Let's begin with an antibody Fv, a heavy and a light variable domain, set against a RepB family plasmid replication initiator protein from the Chryseobacterium group. Every structure and binding outcome here is computed, and none has been checked by experiment.

The target, possibly one domain of the full protein: MEEKLSFYEFTQLSKEEQYNLAFTLGEFINASEKGNVRFALYKLLNSYVEAVYDSTENKIITLTSFLKSD

The starting design: VH: QVQLQQSGPRLVRPSQTLSLTCAISGDSINRIFIFWSWIRQSPSRGLEWLGRTYFLDSFYNDYAVSVKSRITVNPDTSRNQFTLQLNSVTPEDTALYYCARFDVGIKALDIWGQGTLVTVSS VL: QSALTQPASVSGSPGQSITISCTGTSSDVGRYNRFSWYQQHPDKAPKVLLYEVSKRPSGVSSRFSGSKSGNTASLTISGLQAEDQADYHCSSIDSSGYVVFGGGTKLTVL

Numbering runs sequentially along each chain, without an antibody scheme, and I'll mark the antibody's residues as heavy or light.

The Fv sits across a target helix and the strands beside it. Along the helix, heavy Leu56 rests on target Glu16 and Tyr19, heavy Val104 on target Phe23, and heavy Phe35 on target Thr24. Heavy Arg52 and the backbone of light Ser96 hydrogen-bond to target Asn20. At the helix's end, heavy Lys107 and light Arg34 bond to the target backbone, while light Tyr32 and Ile93 cover target Leu25. Over on the strands, heavy Ile32 and Phe33 lie against target Tyr53 and Ile60.

Each step mutates the best design so far, which I'll call the parent.

## Step 1: Heavy Leu56

We try heavy Leu56 to Asp, and modelled binding drops sharply. This CDR-H2 leucine lies against target Glu16 and Tyr19, and with aspartate the antibody can no longer be placed reliably. A likely reading is that the patch prefers a nonpolar side chain, since a charge is costly to draw out of water.

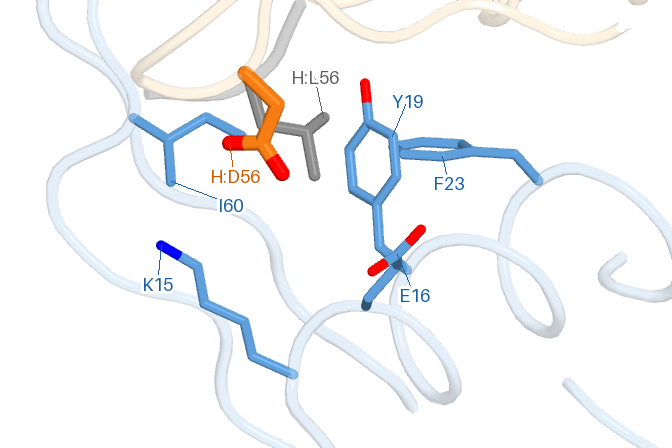
Heavy Leu56 to Asp, with the old side chain in gray, the new in orange, and target residues including Glu16 and Tyr19 in blue. Dashes in these pictures mark polar contacts in a single prediction; the discussion ignores those that don't recur across predictions.

## Step 2: Heavy Val104

For the heavy Val104 to Thr variant, predicted affinity improves. Both side chains sit against target Phe23 from CDR-H3. Threonine keeps valine's branched shape and trades a methyl for a hydroxyl, but the contacts don't show why that helps. This becomes the parent.

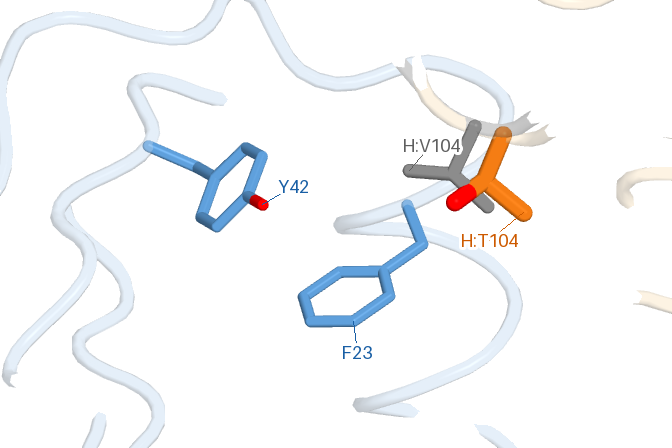
Heavy Val104 to Thr, with target Phe23 and Tyr42.

## Step 3: Heavy Leu56, Phe102 and Thr104

For the variant combining heavy Leu56 to Lys, Phe102 to Asn and Thr104 to Ser, we'd expect binding far weaker than the parent's. In this parent, heavy Leu56 meets target Glu16, Tyr19 and Ile60, heavy Phe102 grazes target Thr24, and heavy Thr104 covers target Phe23. The variant has no trustworthy pose. All three positions become more polar, which may spoil the packing, but we can't single one out.

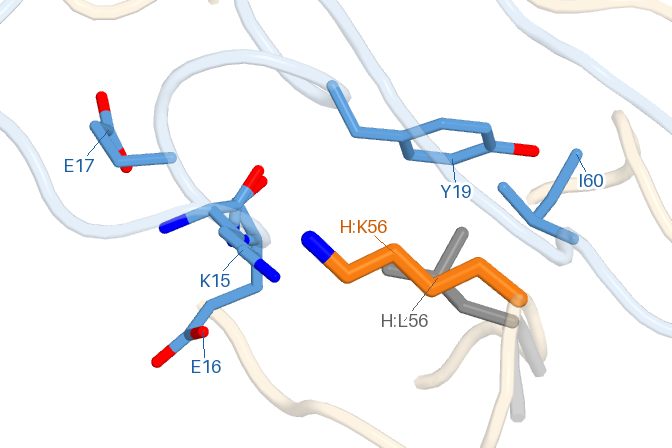
Heavy Leu56 to Lys, overlaid on the parent's pose, near target Glu16, Tyr19 and Ile60.

## Step 4: Light Gly97

Here's what light Gly97 to Met does: it greatly lowers predicted affinity. This CDR-L3 glycine sits just within reach of target Asn20, Leu21, Thr24 and Leu25, and methionine leaves the docking uncertain. The loop probably passes too close to the helix for a bulky side chain, or needs glycine's backbone freedom.

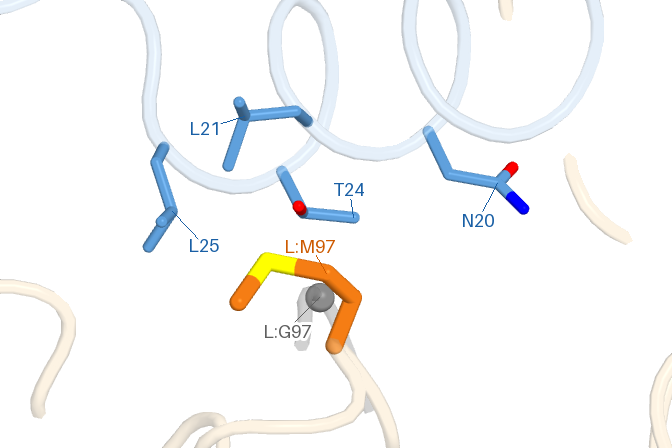
Light Gly97 to Met, with target Asn20, Leu21, Thr24 and Leu25.

## Step 5: Light Ser96

With light Ser96 to Arg, the modelled antibody appears to bind about as tightly. The hydrogen bond to target Asn20 survives, plausibly because it comes from the residue's backbone. Heavy Phe33 slips off target Tyr53 at no evident cost. We keep the parent, as we will for any tie.

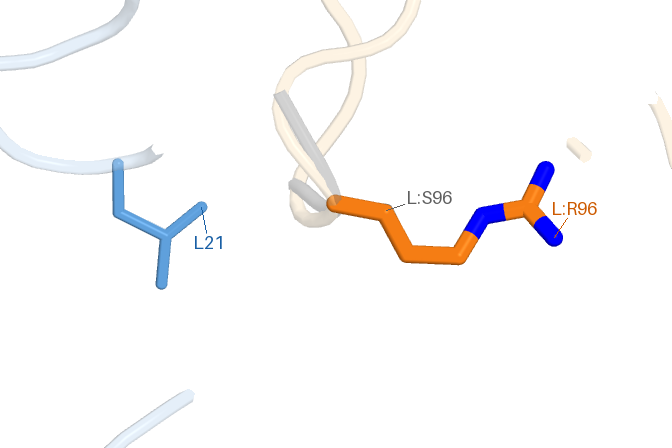
Light Ser96 to Arg, beside target Leu21.

## Step 6: Light Ser27

We try light Ser27 to Met, and computed binding holds steady. The CDR-L1 serine only brushes target Glu2, and methionine finds no lasting partner, so the position looks peripheral. Elsewhere, heavy Phe55 loses touch with target Lys59.

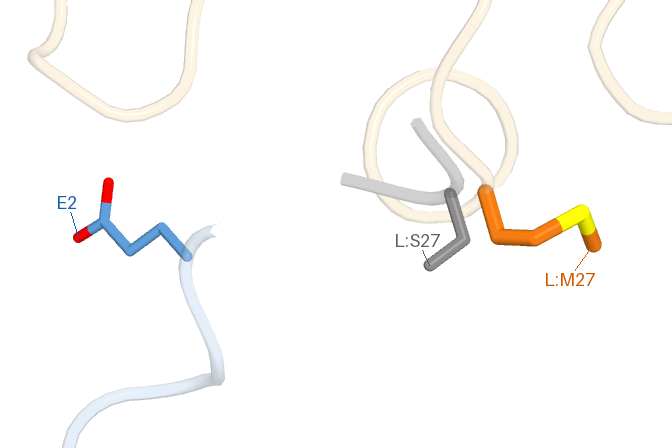
Light Ser27 to Met, with target Glu2.

## Step 7: Light Asp28, Tyr32 and Gly97

For the variant with light Asp28 to Thr, Tyr32 to Ser and Gly97 to His, predicted affinity declines steeply. In the parent, light Asp28 skims target Glu3, light Tyr32 covers target Leu25 and Leu45, and light Gly97 lies close to the helix. Afterward, no convincing complex emerges. Step 4 makes the histidine a suspect, though losing the tyrosine ring could matter too.

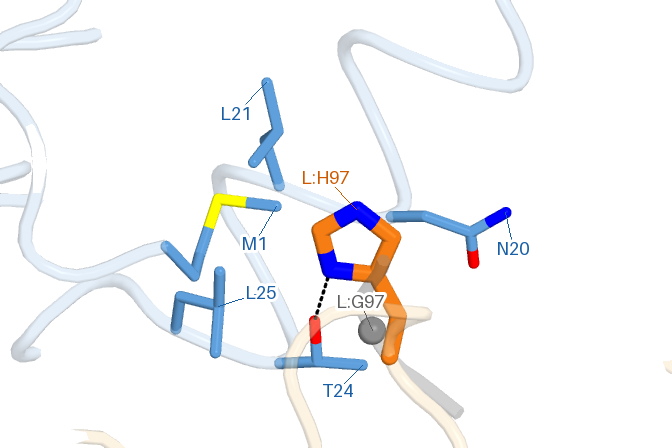
Light Gly97 to His, among target Asn20, Leu21, Thr24 and Leu25.

## Step 8: Light Tyr98

For light Tyr98 to Leu, we'd expect binding on par with the parent's. The CDR-L3 tyrosine has only a glancing contact with target Asn20, so leucine seems to give up little by letting go. Meanwhile heavy Leu56 trades target Glu16 for Phe23, and light Arg34 settles against target Leu25.

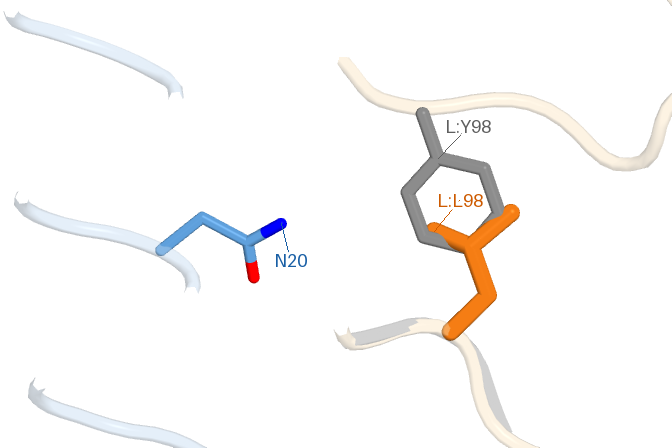
Light Tyr98 to Leu, with target Asn20.

## Step 9: Heavy Phe35

Here's what heavy Phe35 to Tyr does: it leaves predicted affinity about unchanged. The CDR-H1 ring stays on target Thr24, leaves Tyr19 and gains a hydrogen bond to Asn20. Heavy Tyr54 now bonds to target Glu16, but heavy Asp62 also approaches that like charge. These gains and costs may cancel.

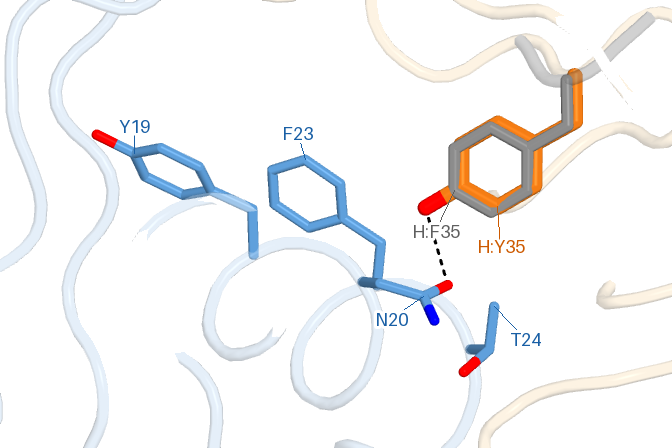
Heavy Phe35 to Tyr, with target Tyr19, Asn20 and Thr24.

## Step 10: Heavy Leu56, light Arg34 and Ser95

With heavy Leu56 to Asp, light Arg34 to Gln and light Ser95 to Ala, the antibody is predicted to bind less tightly. This time the aspartate has a pose: it leaves target Glu16, stays against Tyr19 and Ile60, and forms a salt bridge with Lys15. Where light Arg34 bonds to the backbone of target Thr24, Leu25 and Gly26, the shorter glutamine holds only Leu25. Light Ala95 stays marginal, like the serine, and heavy Lys107 loses its bond to target Phe23. The salt bridge apparently can't cover the combined cost.

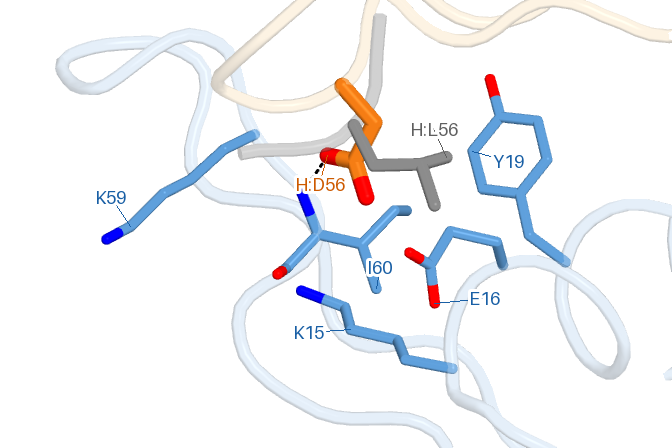
Heavy Leu56 to Asp, with target Lys15, Tyr19 and Ile60.

## Step 11: Heavy Leu56

We try heavy Leu56 to Ala, and modelled binding rises. Alanine gives up target Glu16 but keeps Tyr19 and Ile60, including a backbone-to-backbone bond with the latter. Heavy Tyr54 now bonds to the backbone of target Glu16, and heavy Asp57 and Tyr60 close onto target Tyr19, although heavy Phe33 leaves target Tyr53. The smaller side chain may let the rest of CDR-H2 settle against the helix. This is the new parent, with heavy Thr104 retained.

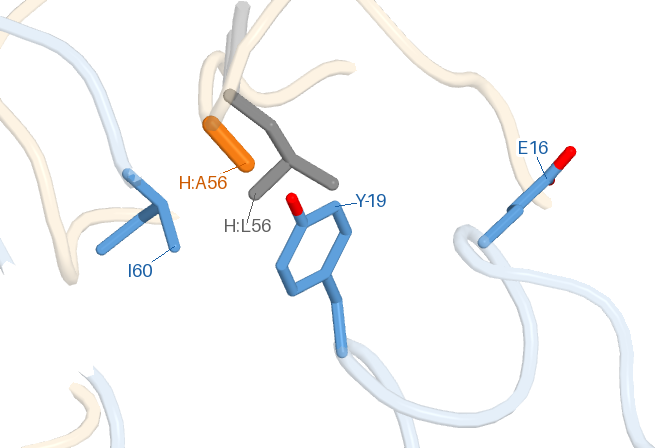
Heavy Leu56 to Ala, with target Glu16, Tyr19 and Ile60.

## Step 12: Heavy Ala56

For the heavy Ala56 to Ile variant, predicted affinity holds steady. Isoleucine keeps alanine's contacts and also reaches target Phe23. However, the contacts that heavy Tyr54, Asp57 and Tyr60 have just gained disappear, and heavy Asp57 shifts to target Lys59. It looks like an even trade between the residue's own packing and its neighbours'.

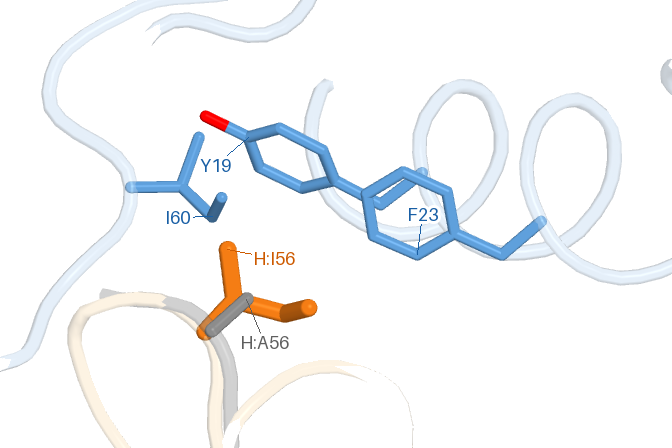
Heavy Ala56 to Ile, with target Tyr19, Phe23 and Ile60.

## Step 13: Heavy Thr104

For heavy Thr104 to Met, we'd expect weaker binding than the parent's. Both residues touch target Phe23, so the contacts don't explain the loss. Perhaps a long, flexible side chain fits this spot less well than a compact one.

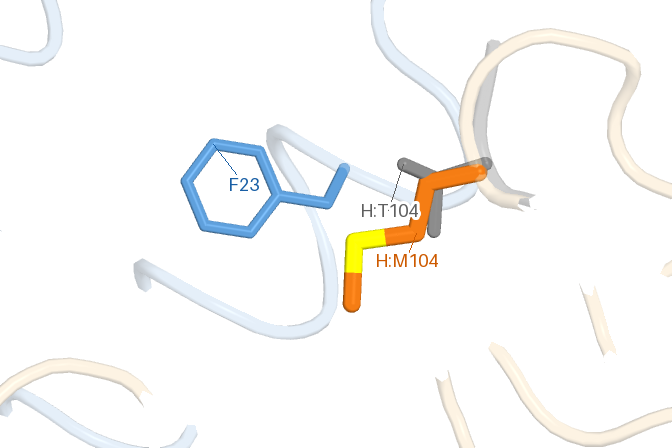
Heavy Thr104 to Met, beside target Phe23.

## Step 14: Heavy Phe55

Here's what heavy Phe55 to Leu does: it keeps computed affinity roughly where it is. The CDR-H2 ring leans on target Lys59, whereas leucine merely grazes target Asn58. Heavy Phe33 regains target Tyr53 and heavy Phe35 reaches target Phe23, which may compensate.

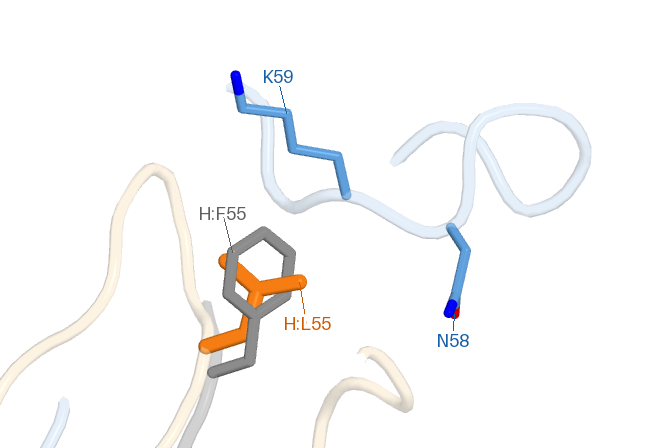
Heavy Phe55 to Leu, with target Asn58 and Lys59.

## Step 15: Heavy Tyr54 and Ala56, light Arg31

With heavy Tyr54 to Phe, heavy Ala56 to Phe and light Arg31 to Gly, the modelled antibody appears to bind more tightly. Heavy Phe56 lacks alanine's backbone bond to target Ile60, but spans Tyr19, Phe23 and Ile60, a nonpolar patch well suited to a ring. Heavy Phe54 loses the tyrosine's bond to target Glu16, and light position 31 has no stable contact before or after.

Around them, heavy Asp57 gains a hydrogen bond to target Tyr19, heavy Ile32 gains one to target Asn58, and heavy Phe33 returns to target Tyr53. Other contacts go, including light Arg34's bond to target Gly26. It's tempting to credit heavy Phe56, but no variant isolates it. All three mutations pass into the new parent.

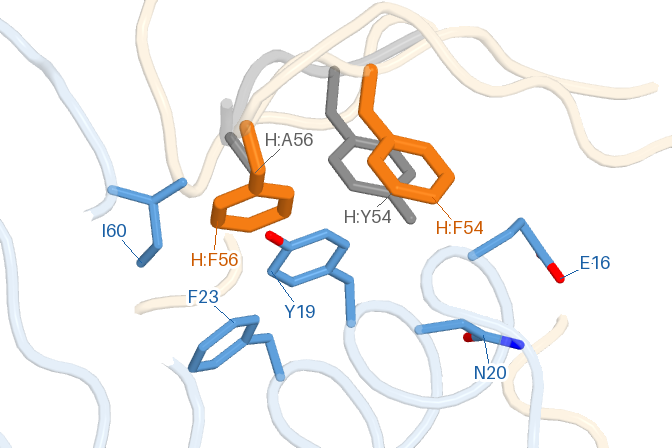
Heavy Ala56 to Phe and Tyr54 to Phe, with target Glu16, Tyr19, Phe23 and Ile60.

## Step 16: Light Arg34

We try light Arg34 to Tyr, and modelled binding stays level. Like the arginine, this CDR-L1 tyrosine lies against target Leu25 and bonds to its backbone, and it adds a bond to target Gly26. That suggests reaching the backbone matters more here than carrying a charge.

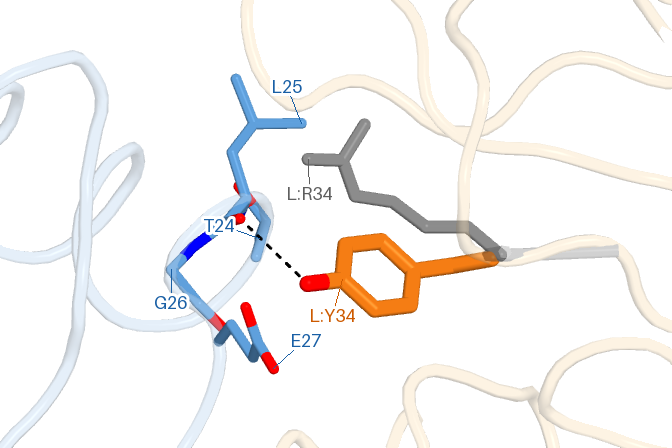
Light Arg34 to Tyr, with target Thr24, Leu25 and Gly26.

## Step 17: Heavy Phe56, light Tyr32 and Asp94

For the variant with heavy Phe56 to Trp, light Tyr32 to Asp and light Asp94 to Ser, predicted affinity declines. Tryptophan covers the same patch and adds hydrogen bonds to target Asn20 and Ile60. Light Asp32 loses the tyrosine's faint contact with target Leu45, while light position 94 still just skims target Leu25. Despite some new packing nearby, heavy Ile32, Arg52 and Asp57 lose their bonds to target Asn58, Asn20 and Tyr19, respectively. The larger ring may displace its neighbours, but the light mutations could contribute.

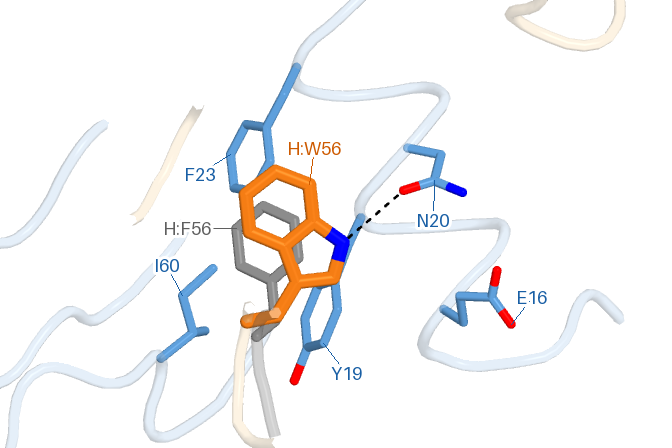
Heavy Phe56 to Trp, with target Tyr19, Asn20, Phe23 and Ile60.

## Step 18: Light Gly97

For light Gly97 to Val, we'd expect binding far weaker than the parent's. Valine presses on target Asn20, Leu21, Thr24 and Leu25, which glycine only brushes. Some heavy-chain contacts appear, but light Ser96 loses its backbone bond to target Asn20, and heavy Tyr60 leaves target Lys15. The extra contact probably reflects crowding, consistent with the methionine and histidine variants.

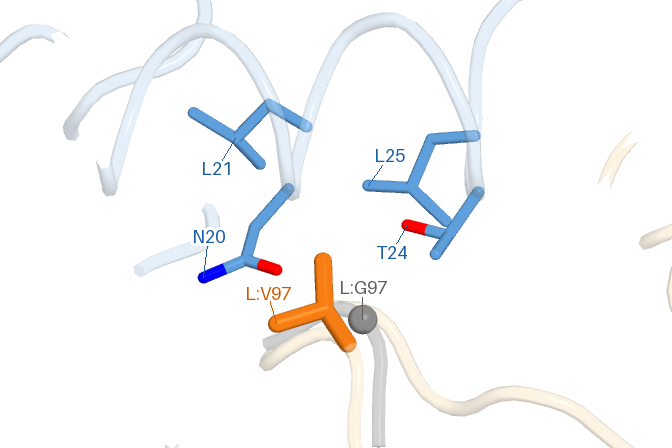
Light Gly97 to Val, with target Asn20, Leu21, Thr24 and Leu25.

## What this target wants

The best design overall comes from step 15, and its predicted binding is far better than the start's. It carries heavy Tyr54 to Phe, Leu56 to Phe and Val104 to Thr, along with light Arg31 to Gly.

Its sequence: VH: QVQLQQSGPRLVRPSQTLSLTCAISGDSINRIFIFWSWIRQSPSRGLEWLGRTFFFDSFYNDYAVSVKSRITVNPDTSRNQFTLQLNSVTPEDTALYYCARFDTGIKALDIWGQGTLVTVSS VL: QSALTQPASVSGSPGQSITISCTGTSSDVGGYNRFSWYQQHPDKAPKVLLYEVSKRPSGVSSRFSGSKSGNTASLTISGLQAEDQADYHCSSIDSSGYVVFGGGTKLTVL

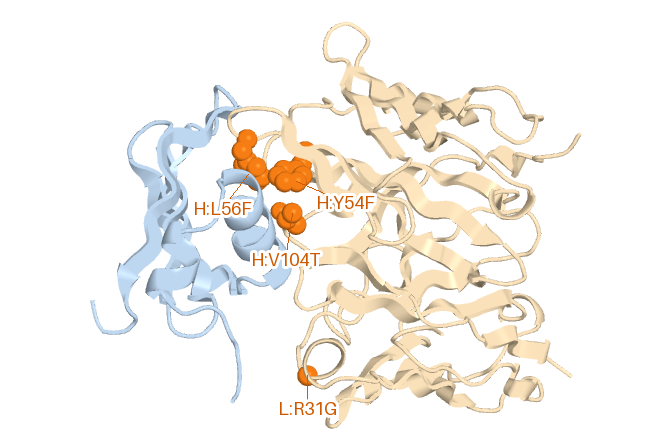
The whole final complex, with the target in pale blue, the antibody in pale orange, and side chains that differ from the start as orange spheres.

The predictions favor nonpolar cover over target Tyr19, Phe23 and Ile60. At heavy position 56, that means alanine, isoleucine or, with its accompanying mutations, phenylalanine. At heavy position 104, they prefer threonine to valine or methionine. Heavy Ile32, Phe33 and Phe35 and light Ile93 extend the cover across target Tyr53, Thr24 and Leu25.

Around that packing, the favored design has polar anchors. Heavy Asp57 pairs with target Lys15 and Tyr19, heavy Arg52 and the light Ser96 backbone hold target Asn20, and the CDR-H1 backbone holds target Asn58. Long hydrogen-bond donors, heavy Lys107 and light Arg34 or Tyr34, reach the backbone at the helix's end.

Finally, the predictions favor keeping glycine at light position 97 and avoiding either charge at heavy position 56. They also caution against chasing an extra hydrogen bond or more contact without checking what the neighbouring residues give up.